Biochemist: The target is a DUF5348 domain-containing protein from Paenibacillus, with this sequence: MLTMGNSMSYDAGLDRWIVDLGDGSDYPLHCGDSISIFITNTFIRFRIEYDREWHICIGNVKFNLRKQARYTVRM

The starting nanobody, numbered sequentially along its chain, is: QVQLQESGGGLVQAGGSLRLSCAASGTSISKNTMGWYRQAPGKERELVAGIYSNGYTDYADSVKSRFTISRDNAKNTVYLQMNSLKPEDTAVYYCAARVPGRPGAYYWGQGTQVTVSS

Computed backbone of the complex, before any changes:
Amino acid sequence: MLTMGNSMSYDAGLDRWIVDLGDGSDYPLHCGDSISIFITNTFIRFRIEYDREWHICIGNVKFNLRKQARYTVRM
Amino acid sequence: QVQLQESGGGLVQAGGSLRLSCAASGTSISKNTMGWYRQAPGKERELVAGIYSNGYTDYADSVKSRFTISRDNAKNTVYLQMNSLKPEDTAVYYCAARVPGRPGAYYWGQGTQVTVSS
């Protein structure tokens, strides 16, 4: 799968989704941030939110991320 | 090869203050997510404060407004300023450095004991 994005993963010690910026630095996602996630064959824009746990949203529809997965994203 | 050395722990009366230091070697703290964790006897280790490479900070709810994490990139050192200490803050405090690009991987210091007497 070819992507032109950054790697995003969950850090359980921080309870936070982290985007690896490629220069060795980290970008911690915050509640309310928008992020595009590569799903099957395209990037889809979500809002990430925290309500007792992290989830992603399109409008009022909520989806769960798999904490063990690594996602390809665009900021 | 990354080493983290904590200092500044000790015995302090409730309401007092301490500043913990974590001197790092083998990596630049400016590029790492750094954190302070604590573990009281019989309890799981918990996050106290984190500072990200971009300067953002996180705090556990139990320590917000009382504790401040900071760093001095020139000294390659992370600090935890602990004010208004309570007996429930008694624990071993650990410095941790997140390994960039390796989710869930951390370097840990040896820990420093903080004891808050009533």

All the structures and binding effects we discuss are predictions, and none has been measured. What does S28→T/N54→D do to the binder in the first round?

Structural biologist: It gives a better predicted binder, which becomes the working design. Position 28 in CDR1 makes no lasting contact either way. In CDR2, D54 rests against target P28 as the asparagine did, and adds a hydrogen bond to target H30, a natural partner for a carboxylate. Binder K31 also settles against target S25, and the backbones of binder K31 and T33 bond to target D26. D54 is the likelier cause, though it is not tested alone.

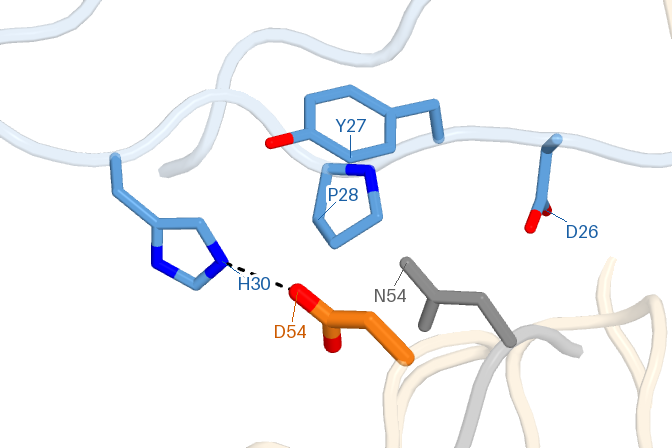
Binder mutation N54→D, with the old side chain in gray, the new one in orange, and target D26, Y27, P28 and H30 in blue. Each close-up shows one of several predicted models, with close polar atoms joined by dashes; only those that persist from model to model count as bonds in the text.

Biochemist: What about Y52→F/R102→I?

Structural biologist: Predicted binding is weaker. In CDR2, F52 still lies against target L14, R16 and P28, but without the hydroxyl it loses the hydrogen bond to R16. Position 102 in CDR3 only grazes target R70 with either residue, so the missing hydroxyl is the more plausible cost.

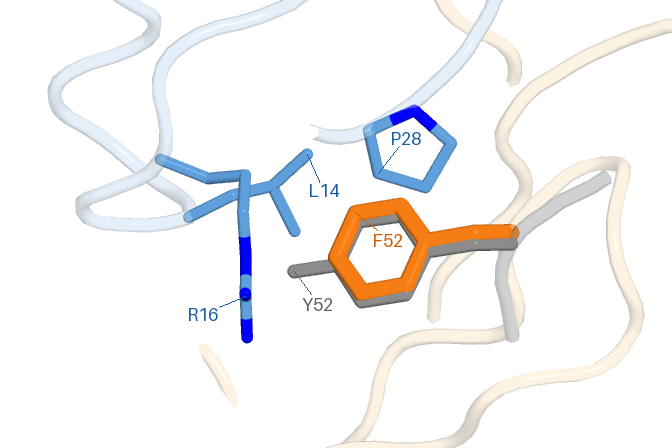
Binder mutation Y52→F beside target L14, R16 and P28.

Biochemist: And N32→K/G104→N?

Structural biologist: Predicted binding is far stronger, and both mutations join the working design. In CDR1, N32 hardly reached target D26, whereas the longer K32 hydrogen-bonds to the backbone of target G24. In CDR3, G104 had no lasting contact, while the N104 amide bonds to the backbone of target Y10 and A12. Each gives the target's main chain a polar partner, and either or both could account for the gain.

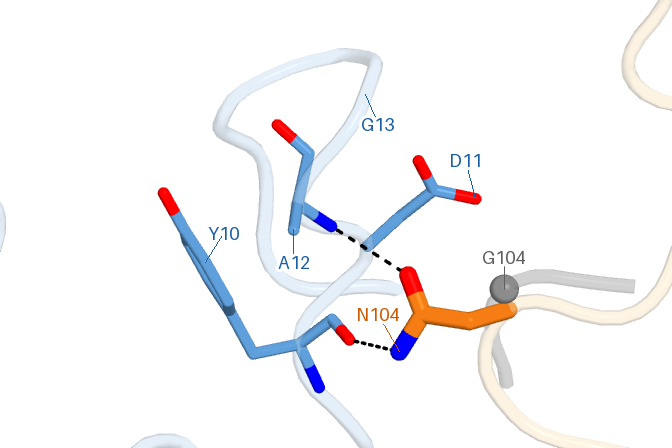
Binder mutation G104→N with target Y10, D11, A12 and G13.

Biochemist: How does P103→G/Y106→K fare in CDR3?

Structural biologist: That is a poorer predicted binder, and it docks differently. P103 sat against target S9 and R70, and Y106 both touched and hydrogen-bonded to target D11. Neither replacement holds a contact, so a lysine does not automatically find a nearby acid.

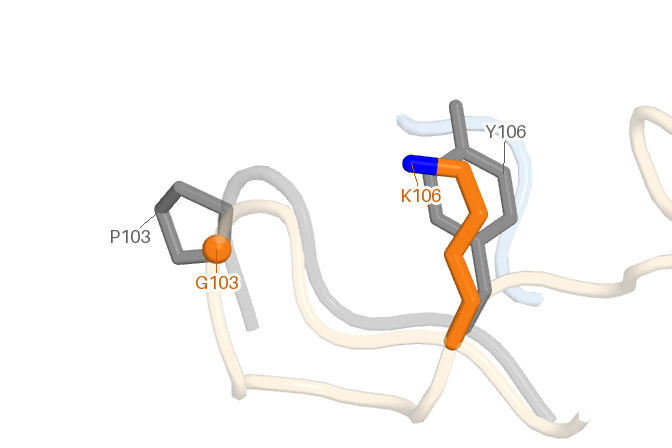
Binder mutations P103→G/Y106→K, with the old binder laid onto the new pose and no target residue near enough to draw.

Biochemist: What happens with S53→K/P100→A?

Structural biologist: Predicted binding is much weaker, with no reliable placement of the nanobody. S53 in CDR2 had bonded to the backbone of target D26, and P100 in CDR3 had leaned on target G24. Lysine may be too long for the serine's place, or alanine may loosen the loop.

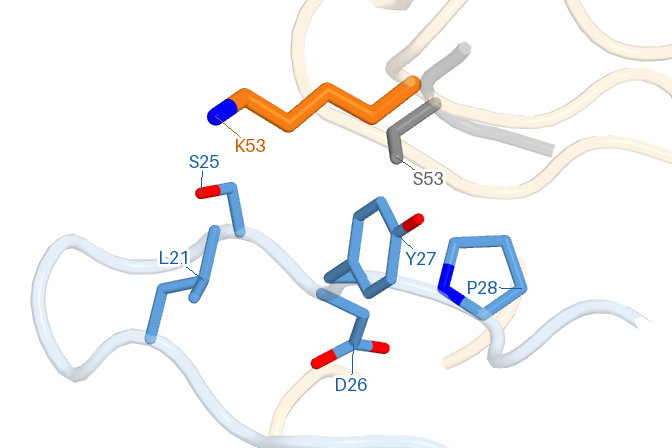
Binder mutation S53→K with target L21 and S25 through P28.

Biochemist: Next is D58→Y/N104→K.

Structural biologist: It is a far poorer predicted binder, and its pose is uncertain. D58 in CDR2 formed a salt bridge with target R16, which tyrosine cannot do. Lysine also lacks the compact amide that N104 offered to the backbone of target Y10 and A12. Either loss could matter.

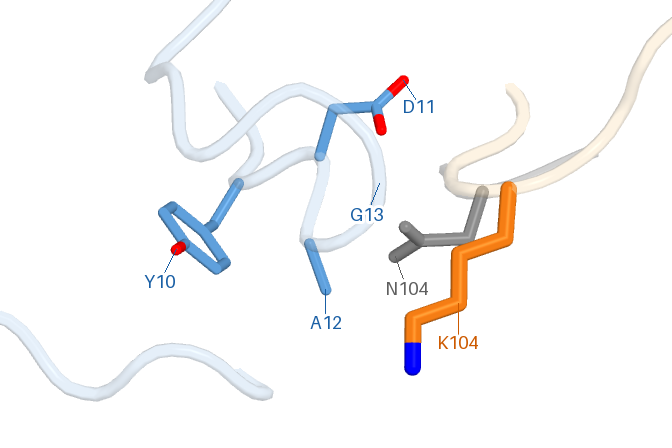
Binder mutation N104→K with target Y10, D11, A12 and G13.

Biochemist: What comes of Y52→W/G101→D?

Structural biologist: Much weaker predicted binding, and no trustworthy complex. Tryptophan is bulkier than Y52 and lacks its hydroxyl for target R16. G101 in CDR3 used its backbone to bond with target D20 and R70, so an aspartate there might bring like charges together at D20.

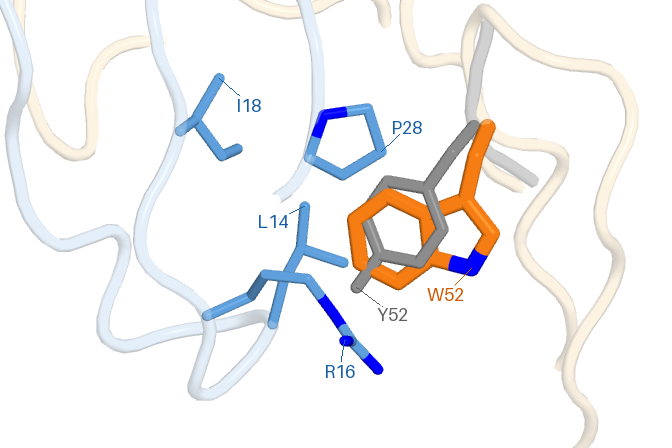
Binder mutation Y52→W among target L14, R16, I18 and P28.

Biochemist: And the round with D54→V/R98→Y?

Structural biologist: Predicted binding is far weaker, and the docking is unresolved. In the working design, R98 of CDR3 lies along target I18 and forms salt bridges with target D20 and D26. Tyrosine has no charge to offer that acidic patch, and valine cannot reproduce the D54 hydrogen bond to target H30.

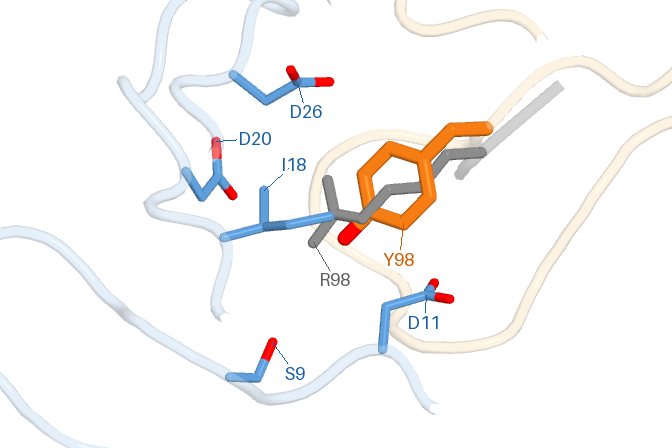
Binder mutation R98→Y with target S9, D11, I18, D20 and D26.

Biochemist: What does T33→K/Y52→I give?

Structural biologist: A much poorer predicted binder, with no dependable pose. T33 in CDR1 bonded to target D26 through both side chain and backbone, a close fit that a long lysine may spoil despite its suitable charge. Isoleucine also takes away the ring and hydroxyl that Y52 presented to target R16.

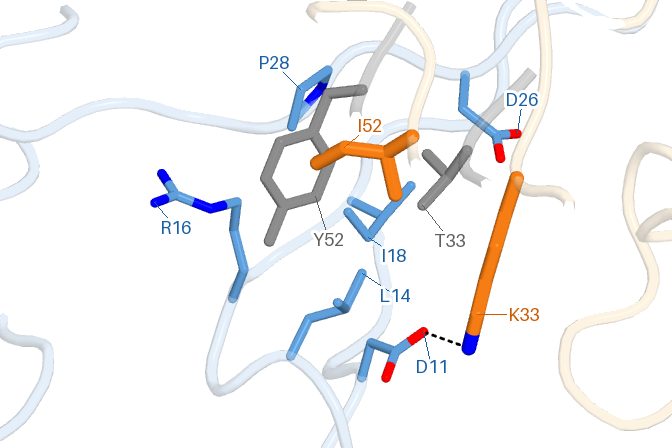
Binder mutations T33→K/Y52→I with target D11, L14, R16, I18, D26 and P28.

Biochemist: How about D54→R/D58→A?

Structural biologist: Predicted binding is again far weaker, and the nanobody cannot be placed with confidence. Both CDR2 acids go, one the partner of target H30 and the other of target R16. A positive charge facing those residues is plausibly a further burden.

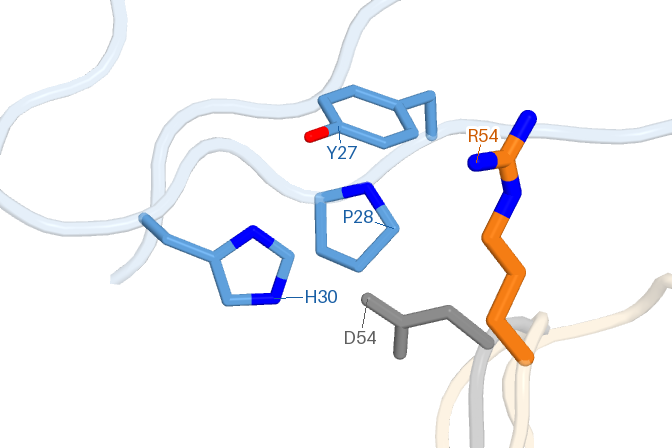
Binder mutation D54→R near target Y27, P28 and H30.

Biochemist: What is the result of K32→R/Y106→T?

Structural biologist: It makes a far poorer predicted binder. R32 keeps the charge but gives up the bond to the backbone of target G24, only brushing target D26. The short T106 no longer engages target D11, and binder N104 loses its bond to target Y10. Reach and shape seem to count as well as charge and polarity.

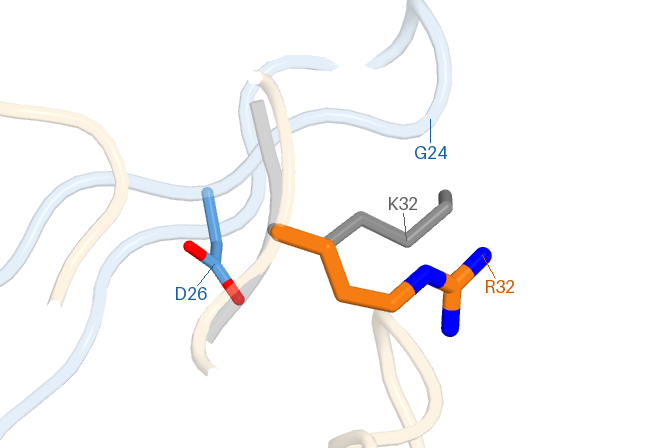
Binder mutation K32→R with target G24 and D26.

Biochemist: And R98→Y/P103→I?

Structural biologist: Predicted binding is much weaker, with no credible pose. The arginine that paired with target D20 and D26 is gone, as is the proline that met target S9 and R70. Both rounds with Y98 end this way, which casts suspicion on it and says little about I103.

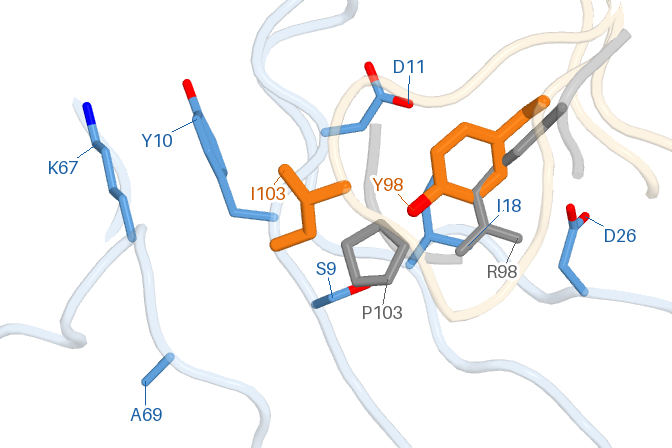
Binder mutations R98→Y/P103→I, laid onto the earlier design's pose, with target S9, Y10, D11, I18, D26, K67 and A69.

Biochemist: What about Y52→I/G101→A?

Structural biologist: This too is a far poorer predicted binder, with no settled placement. As before, a branched aliphatic side chain may be unable to span target L14, R16 and P28 as the Y52 ring does. Alanine could also restrict the turn that brings the binder's backbone at 101 to target D20 and R70.

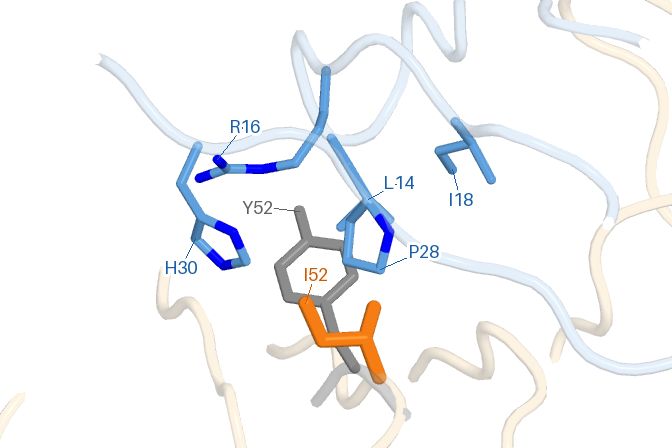
Binder mutation Y52→I with target L14, R16, I18, P28 and H30.

Biochemist: Then comes Y52→W/Y106→W.

Structural biologist: Predicted binding is far weaker, and the geometry is too uncertain to read. The tyrosines had hydrogen-bonded to target R16 and D11, respectively. Tryptophan is aromatic too, but it is larger and holds its polar group elsewhere, so it may not fit one or both sites.

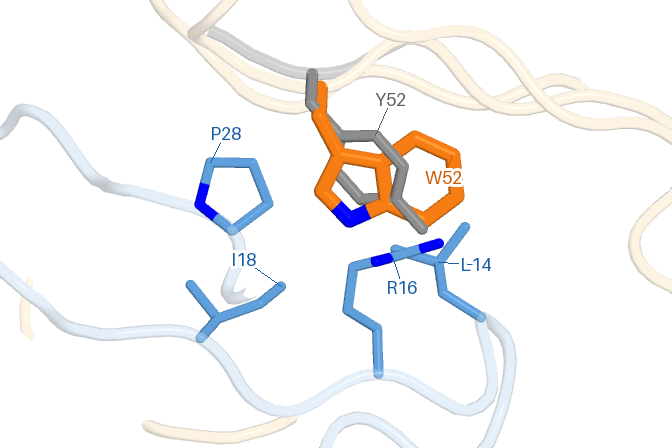
Binder mutation Y52→W, laid onto the earlier design's pose, with target L14, R16, I18 and P28.

Biochemist: What does D54→K/P103→G do?

Structural biologist: It yields a much poorer predicted binder. K54 leaves target P28 and H30 and only skims target L21, S25 and D26, while G103 retains just faint contact around target S9 and R70. Binder S53 gains contacts with target S25 and D26, but the backbones of binder K31 and T33 let go of D26. G103 appeared earlier with a smaller loss, so K54 probably contributes.

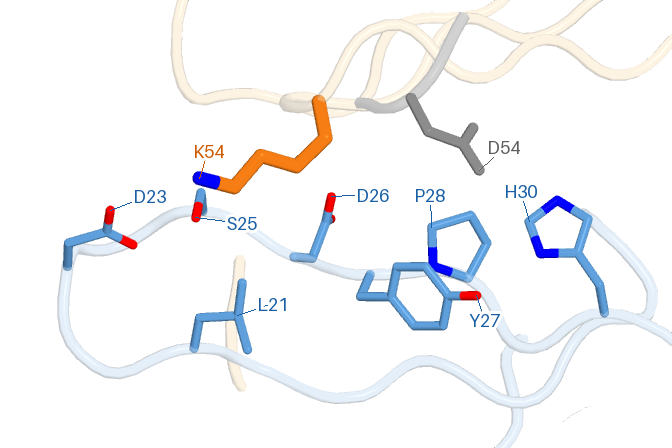
Binder mutation D54→K with target L21, D23, S25 through P28, and H30.

Biochemist: And K31→R/G101→T?

Structural biologist: Predicted binding is weaker. Yet R31 in CDR1 keeps the lysine's contacts and adds a salt bridge to target D23 and a hydrogen bond to target S25. T101 keeps its backbone bonds and presses against target D20, while binder P103 parts from target R70. The threonine may nudge CDR3 out of place, but the contacts do not clearly explain the loss.

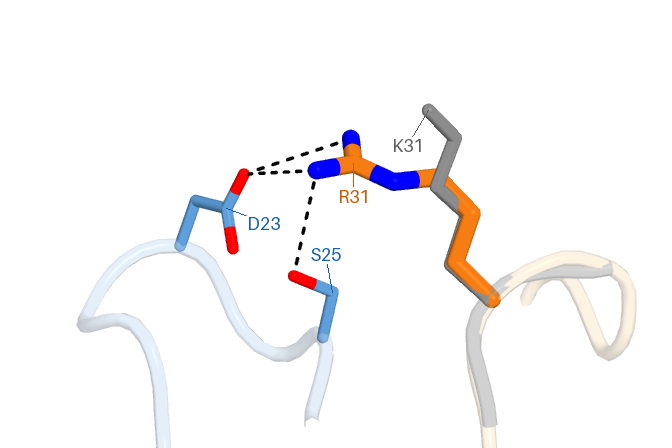
Binder mutation K31→R with target D23 and S25.

Biochemist: How does Y56→F/G101→V turn out?

Structural biologist: It is a far poorer predicted binder. In CDR2, F56 lies against target R16 and H30 just as the tyrosine did. V101 meets target D20 but loses its backbone bond to target R70. Binder P103 also leaves R70, and binder N104 releases target Y10. As with threonine, I infer that a side chain at 101 disturbs the loop, though F56 is not cleared.

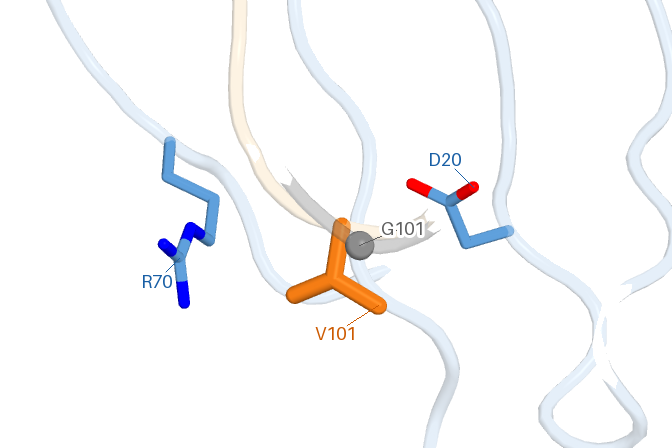
Binder mutation G101→V with target D20 and R70.

Biochemist: What happens with D54→N/R102→L?

Structural biologist: Predicted binding is much weaker. Restoring N54 keeps the contact with target P28 but forfeits the bond to target H30, and the backbones of binder K31 and T33 release target D26. A new salt bridge from binder R98 to target D11 evidently does not compensate. R102 had no lasting contact and L102 scarcely reaches target R70, so this roughly mirrors the first round and supports an acid at 54.

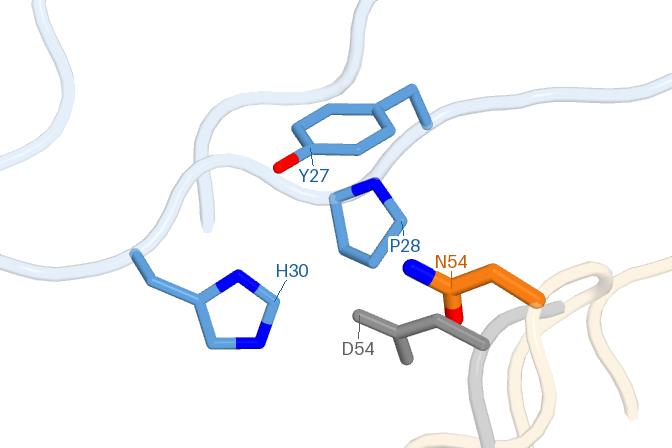
Binder mutation D54→N near target Y27, P28 and H30.

Biochemist: And S53→T/P103→L?

Structural biologist: That is a better predicted binder, and it becomes the working design. T53 keeps the bond to the backbone of target D26 and, with its added methyl, also nestles against that residue. L103 trades target S9 and R70 for Q68, and binder R98 gains a salt bridge to target D11. Closer packing may explain the gain, but neither mutation is isolated. The backbone bonds from binder K31 and T33 to target D26 disappear here too, so they seem dispensable.

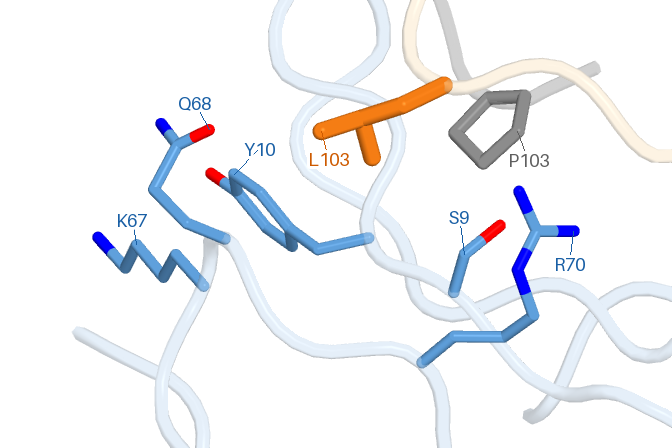
Binder mutation P103→L with target S9, Y10, K67, Q68 and R70.

Biochemist: Which design is best overall?

Structural biologist: That one, carrying S28→T/N32→K/S53→T/N54→D/P103→L/G104→N. It is a far better predicted binder than the starting nanobody, and its interface is modelled with confidence. Its sequence is: QVQLQESGGGLVQAGGSLRLSCAASGTTISKKTMGWYRQAPGKERELVAGIYTDGYTDYADSVKSRFTISRDNAKNTVYLQMNSLKPEDTAVYYCAARVPGRLNAYYWGQGTQVTVSS

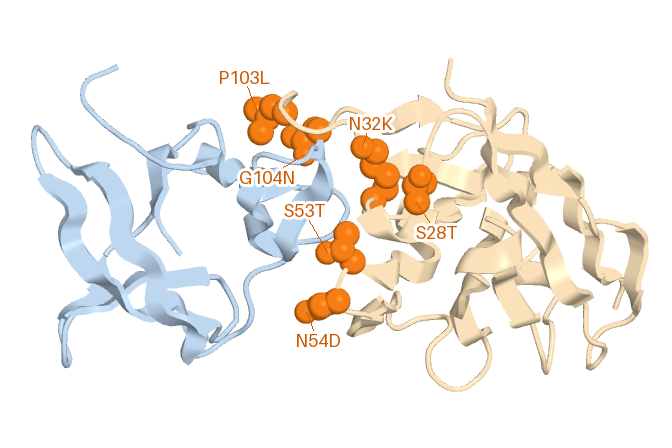
The whole final complex, with the target in pale blue, the binder in pale orange and the side chains that differ from the start as orange spheres.

Biochemist: So what does this target want from a binder?

Structural biologist: The predictions favor matching its separate charged patches, with the caveat that every round changed a pair of residues. Target D11, D20 and D26 call for an arginine at binder position 98. Target R16 and H30 suit acids at 58 and 54, with an aromatic ring at 56. Tyrosine is favored at 52, where it covers target L14, R16 and P28 and bonds to R16, and at 106, where it bonds to target D11.

Around target D26, the predictions favor small hydroxyl side chains, with threonine at binder positions 33 and 53. The target's exposed backbone suits a lysine at 32 for G24 and an asparagine at 104 for A12. Glycine at 101 lets the binder's own backbone meet target D20 and R70, and leucine at 103 fits against target Q68.

They argue against replacing the tyrosines at 52 and 106, even with other aromatics, and against removing the charge at 54, 58 or 98. Long basic residues at 33, 53, 54 or 104 also look best avoided, as does any side chain at 101.